# Tuning an antibody against an integrase DNA-binding domain

The target is an integrase DNA-binding domain-containing protein from Bacillota, possibly just one domain of it: MISKRRDDKCRVLQQGEWQEPSGRYRYKYTDSLGKRKILYSWRLKEADKMPEGKRADLSLREKERKVQSLQMQGITGSNI

The starting binder is an antibody Fv: VH: QVQLVQSGAEVKKPGASVKVSCKASGYSITDGWMSWVRQAPGQGLEWMGVIYHGNVTDYAQKLQGRVTMTTDTSTSTAYMELRSLRSDDTAVYYCARRDYSQSEVWGQGTTVTVSS VL: DIQMTQSPSSLSASVGDRVTITCRASEDIEEVLSWYQQKPGKAPKLLIYAASILQTGVPSRFSGSGSGTDFTLTISSLQPEDFATYYCQQLYSDRTFGQGTKLEIK

The prefixes H: and L: mark the binder's heavy and light chains, and unprefixed residues belong to the target. Numbering runs sequentially along each chain.

The starting site spans the target's Asp8–Arg11 loop, the Gln19–Gly23 stretch, and Trp42, Lys45 and Glu52. All structures and binding changes here are computed, not measured. Each round mutates the incumbent, the best design so far.

## Round 1: H:Tyr100Pro

Problem: Does H:Tyr100Pro favour or disfavour binding?

Solution: It is predicted to do neither. In CDR-H3, the tyrosine lies against Gln19 and hydrogen-bonds to the Glu20 backbone. Proline gives up both and merely grazes Arg6, which H:Gln102 now also meets. The tyrosine's contacts seem dispensable, and the incumbent stays.

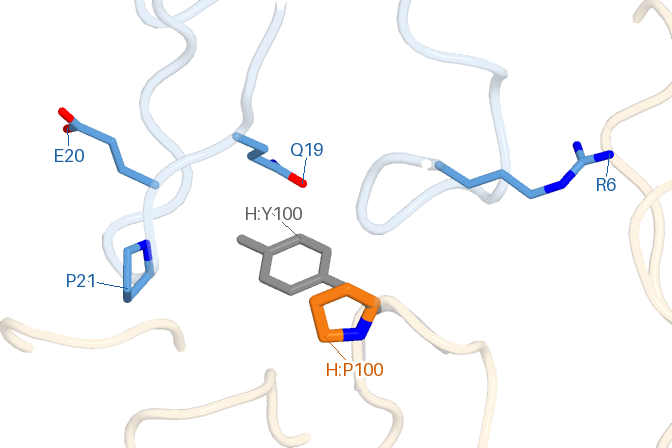
H:Tyr100Pro near Arg6, Gln19 and Glu20, with the old side chain gray, the new one orange and target residues blue. In every panel, a dashed line is a polar contact in that particular model; the text follows the consensus of the predictions, so the two can differ.

## Round 2: H:His53Tyr

Problem: Which binds more strongly, H:His53Tyr or the incumbent?

Solution: Neither; they look equivalent in the model. Either ring at this CDR-H2 position rests on Pro21, and the backbone-to-backbone hydrogen bond with that residue persists. Tyrosine offers nothing new, so histidine stays.

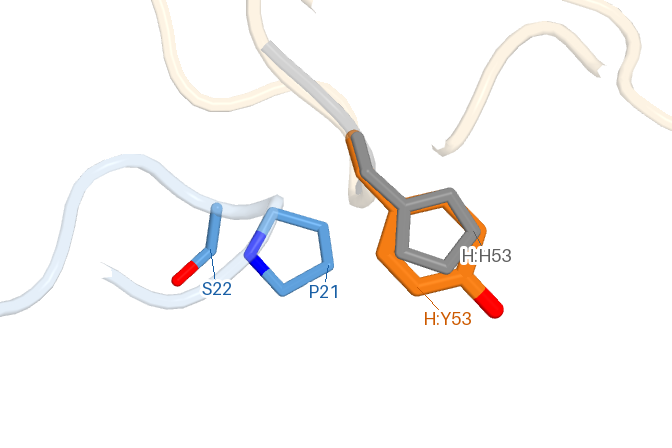
H:His53Tyr beside Pro21 and Ser22.

## Round 3: L:Glu30Tyr

Problem: You need a binder at least as good as the incumbent. Does L:Glu30Tyr clear that bar?

Solution: No, it is predicted to fall short. The CDR-L1 glutamate forms a salt bridge with Lys45, which neutral tyrosine cannot reproduce. That loss is a plausible cause, though the variant yields no reliable pose to inspect. Glutamate stays.

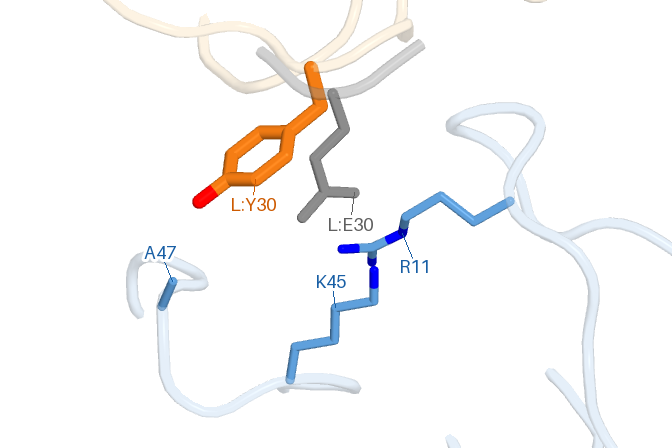
L:Glu30Tyr with Arg11 and Lys45.

## Round 4: H:Tyr100Arg

Problem: Would you say H:Tyr100Arg binds more tightly or more loosely than the incumbent?

Solution: Neither; it is expected to bind about as well. Arginine trades the tyrosine's contacts for packing against Trp18 and a hydrogen bond to the Gln19 backbone. With proline also tolerated, this position appears permissive. Tyrosine remains.

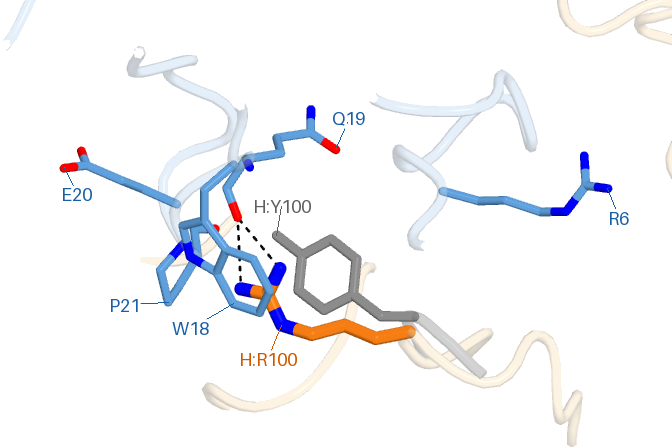
H:Tyr100Arg near Trp18, Gln19 and Glu20.

## Round 5: L:Tyr92Glu

Problem: Does L:Tyr92Glu help or hinder binding?

Solution: It helps, according to the prediction. This CDR-L3 position keeps its backbone hydrogen bond to Lys9 and adds a salt bridge to Lys45. The new pairing apparently outweighs both the nearby negative charge of Asp48 and the loss of H:Gln102's contact with Cys10. The variant becomes the incumbent.

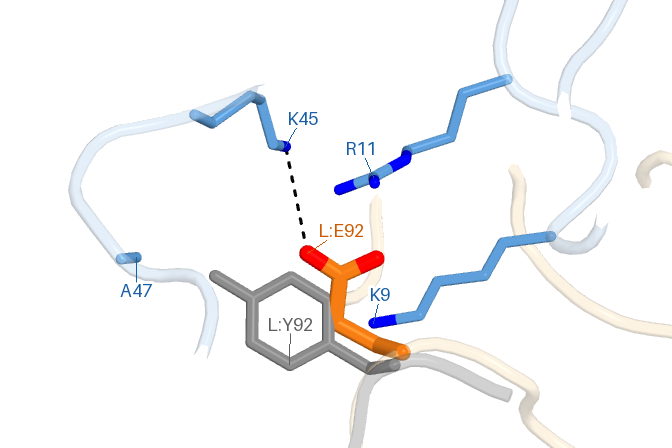
L:Tyr92Glu with Lys9, Arg11 and Lys45.

## Round 6: L:Ser93Gln

Problem: Rank L:Ser93Gln against the incumbent: which is stronger?

Solution: The model puts them level. Neither serine nor glutamine holds a lasting target contact from this CDR-L3 position. Neighbouring L:Glu92 picks up a salt bridge to Arg11, without evident benefit. Serine stays.

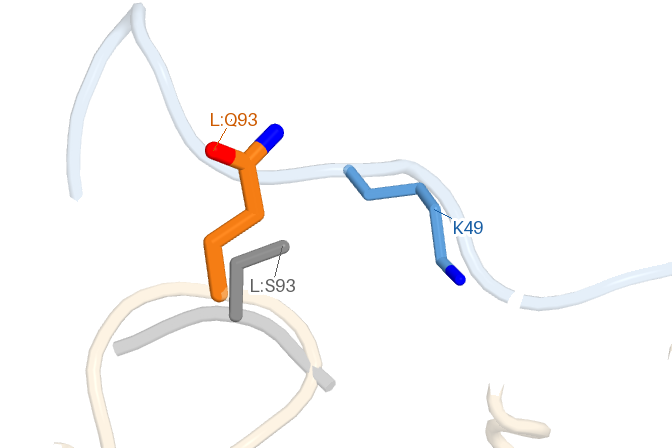
L:Ser93Gln near Lys49.

## Round 7: H:Asp58Leu

Problem: Is H:Asp58Leu at least as good as the incumbent?

Solution: Yes, and it is predicted to surpass it by a wide margin. The CDR-H2 aspartate has no stable partner on the target, whereas leucine packs against Lys49 and Pro51. Adjacent H:Thr57 also gains a backbone-to-backbone hydrogen bond with Glu52.

A proline ring and the hydrocarbon stem of a lysine both offer nonpolar surface, so leucine probably suits this patch and helps seat the loop. The mutation is carried forward.

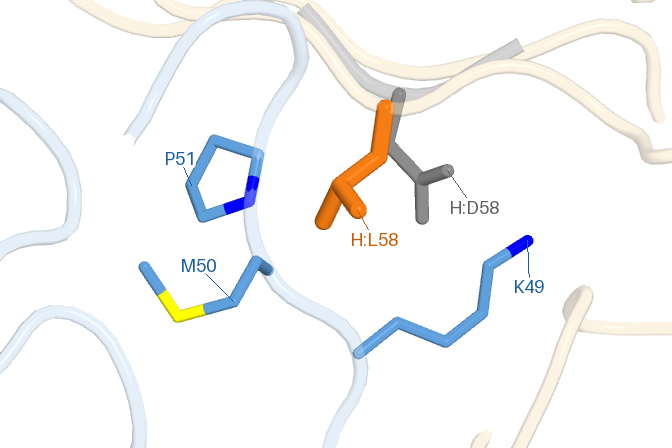
H:Asp58Leu beside Lys49, Met50 and Pro51.

## Round 8: H:Tyr52Glu

Problem: Does H:Tyr52Glu tighten or loosen binding?

Solution: It loosens predicted binding severely. The CDR-H2 tyrosine covers Asp8, Ser22 and Gly23 and hydrogen-bonds to Asp8. The variant cannot be placed with confidence, but removing the ring and bringing an acid near Asp8 could both hurt. The mutation is dropped.

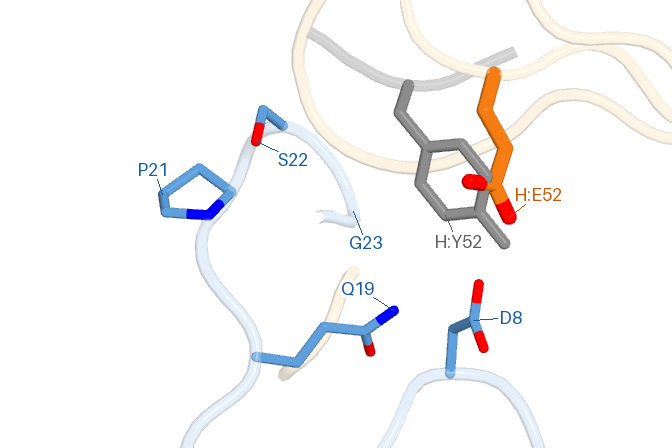
H:Tyr52Glu with Asp8, Ser22 and Gly23.

## Round 9: H:Tyr59Phe

Problem: What does H:Tyr59Phe do for binding?

Solution: It makes no clear computed difference. Both CDR-H2 rings lean on Glu52, suggesting that the hydroxyl contributes little. The incumbent keeps its tyrosine.

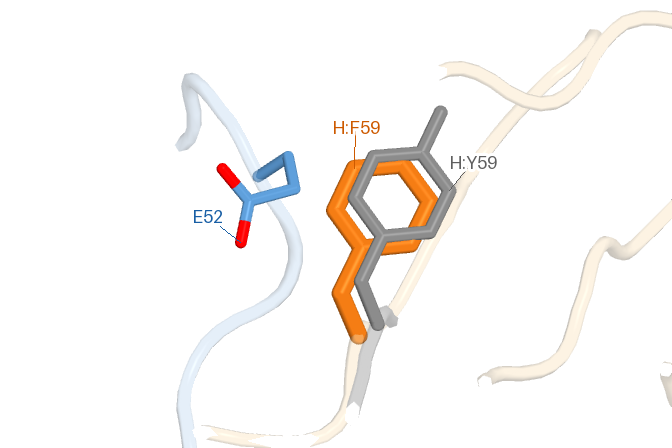
H:Tyr59Phe beside Glu52.

## Round 10: H:Arg98Lys

Problem: Which is the stronger binder, the incumbent or H:Arg98Lys?

Solution: They are predicted to be equivalent. The CDR-H3 arginine only brushes Cys10, and lysine has no persistent target contact. L:Leu91 gains a backbone hydrogen bond to Lys9, but this conservative swap seems peripheral. Arginine stays.

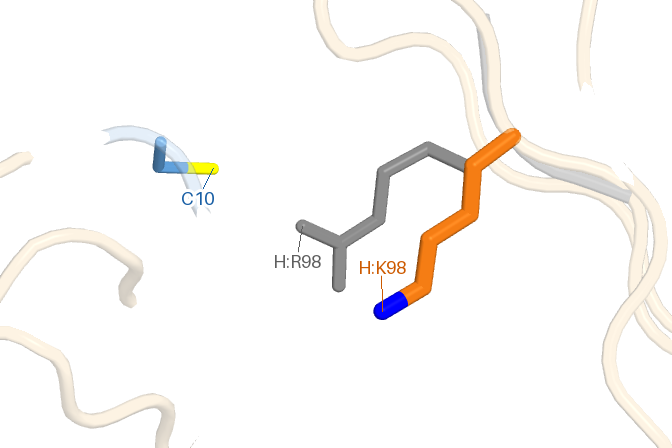
H:Arg98Lys near Cys10.

## Round 11: H:Val56Leu

Problem: Does H:Val56Leu meet the incumbent's standard?

Solution: No, it falls far short in the model. In CDR-H2, valine nestles against Trp42 and Pro51. Leucine keeps both and reaches Lys54, but H:Leu58 loses touch with Lys49. The longer side chain may shift a closely fitted loop, so an added contact need not be a gain. Valine stays.

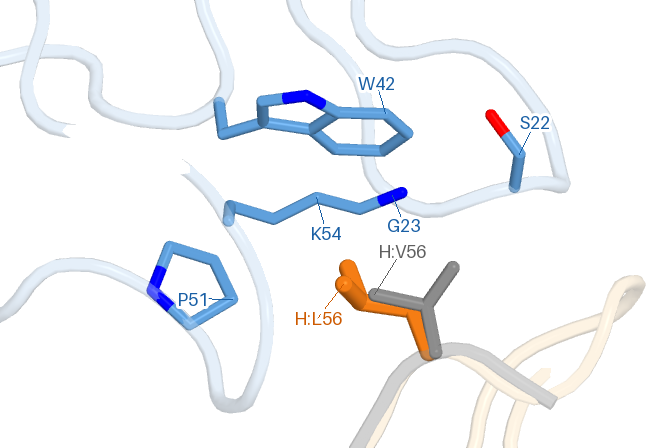
H:Val56Leu with Trp42, Pro51 and Lys54.

## Round 12: H:Thr57Pro

Problem: Would H:Thr57Pro hold the target more tightly or more loosely?

Solution: More loosely, the prediction says. Proline preserves this CDR-H2 position's backbone hydrogen bond with Glu52 and adds packing there, but H:Leu58 loses Pro51. Proline's constrained backbone may pull its neighbour out of place. The mutation is dropped.

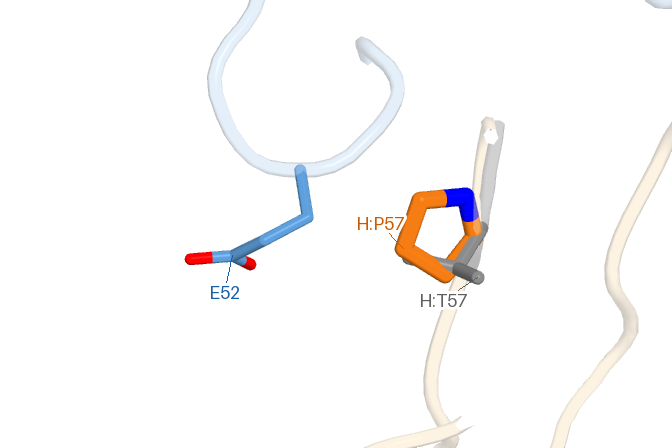
H:Thr57Pro beside Glu52.

## Round 13: L:Leu91Tyr

Problem: Is L:Leu91Tyr favourable or unfavourable for binding?

Solution: It is predicted to be strongly unfavourable. The CDR-L3 leucine sits against Lys9. A bulkier aromatic ring may not fit there, although without a trustworthy pose this remains conjecture. Leucine stays.

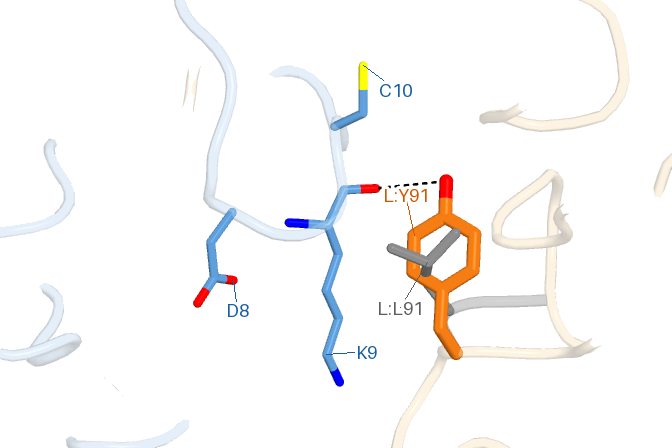
L:Leu91Tyr with Asp8, Lys9 and Cys10.

## Round 14: H:Thr57Val

Problem: How does H:Thr57Val rank against the incumbent?

Solution: The two look equivalent in the model. Valine, shaped much like threonine, retains the backbone bond to Glu52 and packs against it, while H:Gln102 regains Cys10. Unlike proline, it leaves the H:Leu58 contacts intact, suggesting that loop shape matters more here than the hydroxyl. Threonine remains.

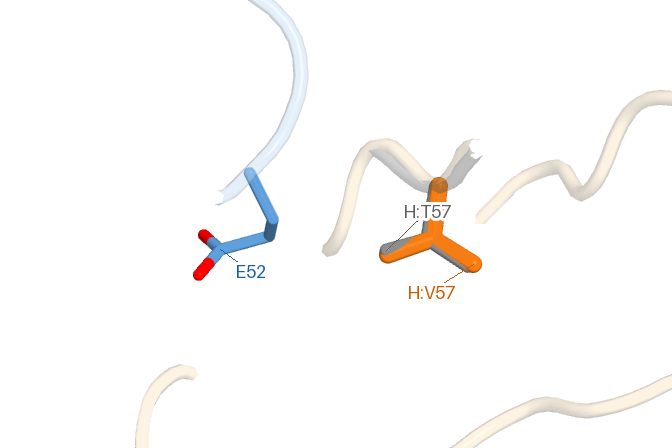
H:Thr57Val beside Glu52.

## Round 15: H:Tyr52Phe

Problem: Does H:Tyr52Phe at least match the incumbent?

Solution: Yes, and it is predicted to surpass it. Phenylalanine still covers Asp8, Ser22 and Gly23, but loses the hydrogen bond to Asp8. The contacts alone do not explain the gain; perhaps that bond never repays the cost of stripping water from the hydroxyl. This variant becomes the incumbent.

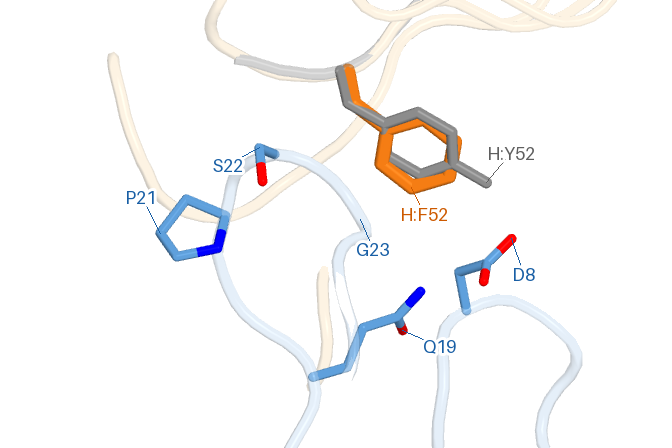
H:Tyr52Phe with Asp8, Ser22 and Gly23.

## Round 16: H:Phe52Asn

Problem: Does H:Phe52Asn bind more tightly or more loosely than the incumbent?

Solution: Far more loosely, by prediction. Asparagine removes the ring lying over Asp8, Ser22 and Gly23, and no dependable pose emerges. Since this neutral side chain fares badly just as glutamate does, the missing ring is a likelier shared cause than charge. Phenylalanine stays.

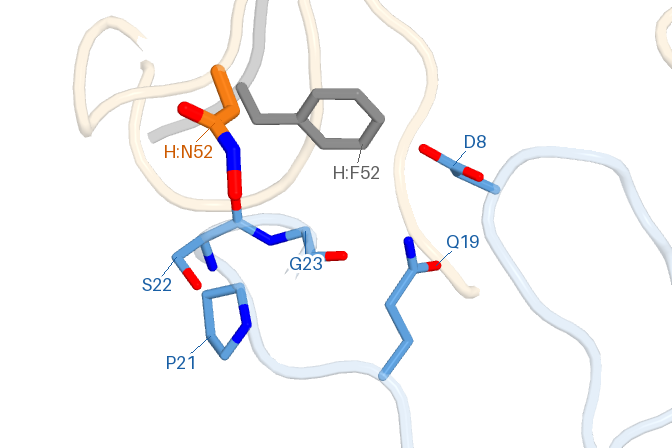
H:Phe52Asn with Asp8, Ser22 and Gly23.

## The resulting design

The best design carries H:Tyr52Phe/H:Asp58Leu/L:Tyr92Glu. Its modelled interface is confident, and it is predicted to bind far better than the start.

Its sequence is: VH: QVQLVQSGAEVKKPGASVKVSCKASGYSITDGWMSWVRQAPGQGLEWMGVIFHGNVTLYAQKLQGRVTMTTDTSTSTAYMELRSLRSDDTAVYYCARRDYSQSEVWGQGTTVTVSS VL: DIQMTQSPSSLSASVGDRVTITCRASEDIEEVLSWYQQKPGKAPKLLIYAASILQTGVPSRFSGSGSGTDFTLTISSLQPEDFATYYCQQLESDRTFGQGTKLEIK

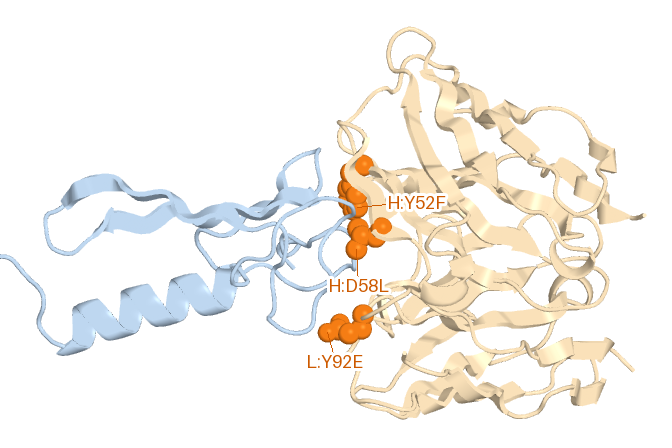
The whole complex, with the target pale blue, the binder pale orange and the side chains at H:Phe52, H:Leu58 and L:Glu92 as orange spheres.

## What this target wants

The predictions favour a closely fitted, nonpolar CDR-H2 face: an aromatic ring at H:52, preferably phenylalanine, over Asp8, Ser22 and Gly23; compact valine at H:56 against Trp42 and Pro51; and leucine at H:58 against Lys49 and Pro51. Backbone bonds from H:53 to Pro21 and H:57 to Glu52 flank this face.

On the light chain, they favour acids at L:30 and L:92 facing Lys45, and leucine at L:91 against Lys9. The final model also pairs L:Asp94 with Lys49 and L:Arg95 with Asp8, and rests H:Trp33 on Asp8, though these binder positions go untested.

H:53, H:59, H:98, H:100 and L:93 tolerate the mutations tried, without predicted gain. The predictions argue against replacing the H:52 ring with a smaller polar group, adding bulk at H:56 or L:91, putting proline at H:57, or giving up the acid at L:30.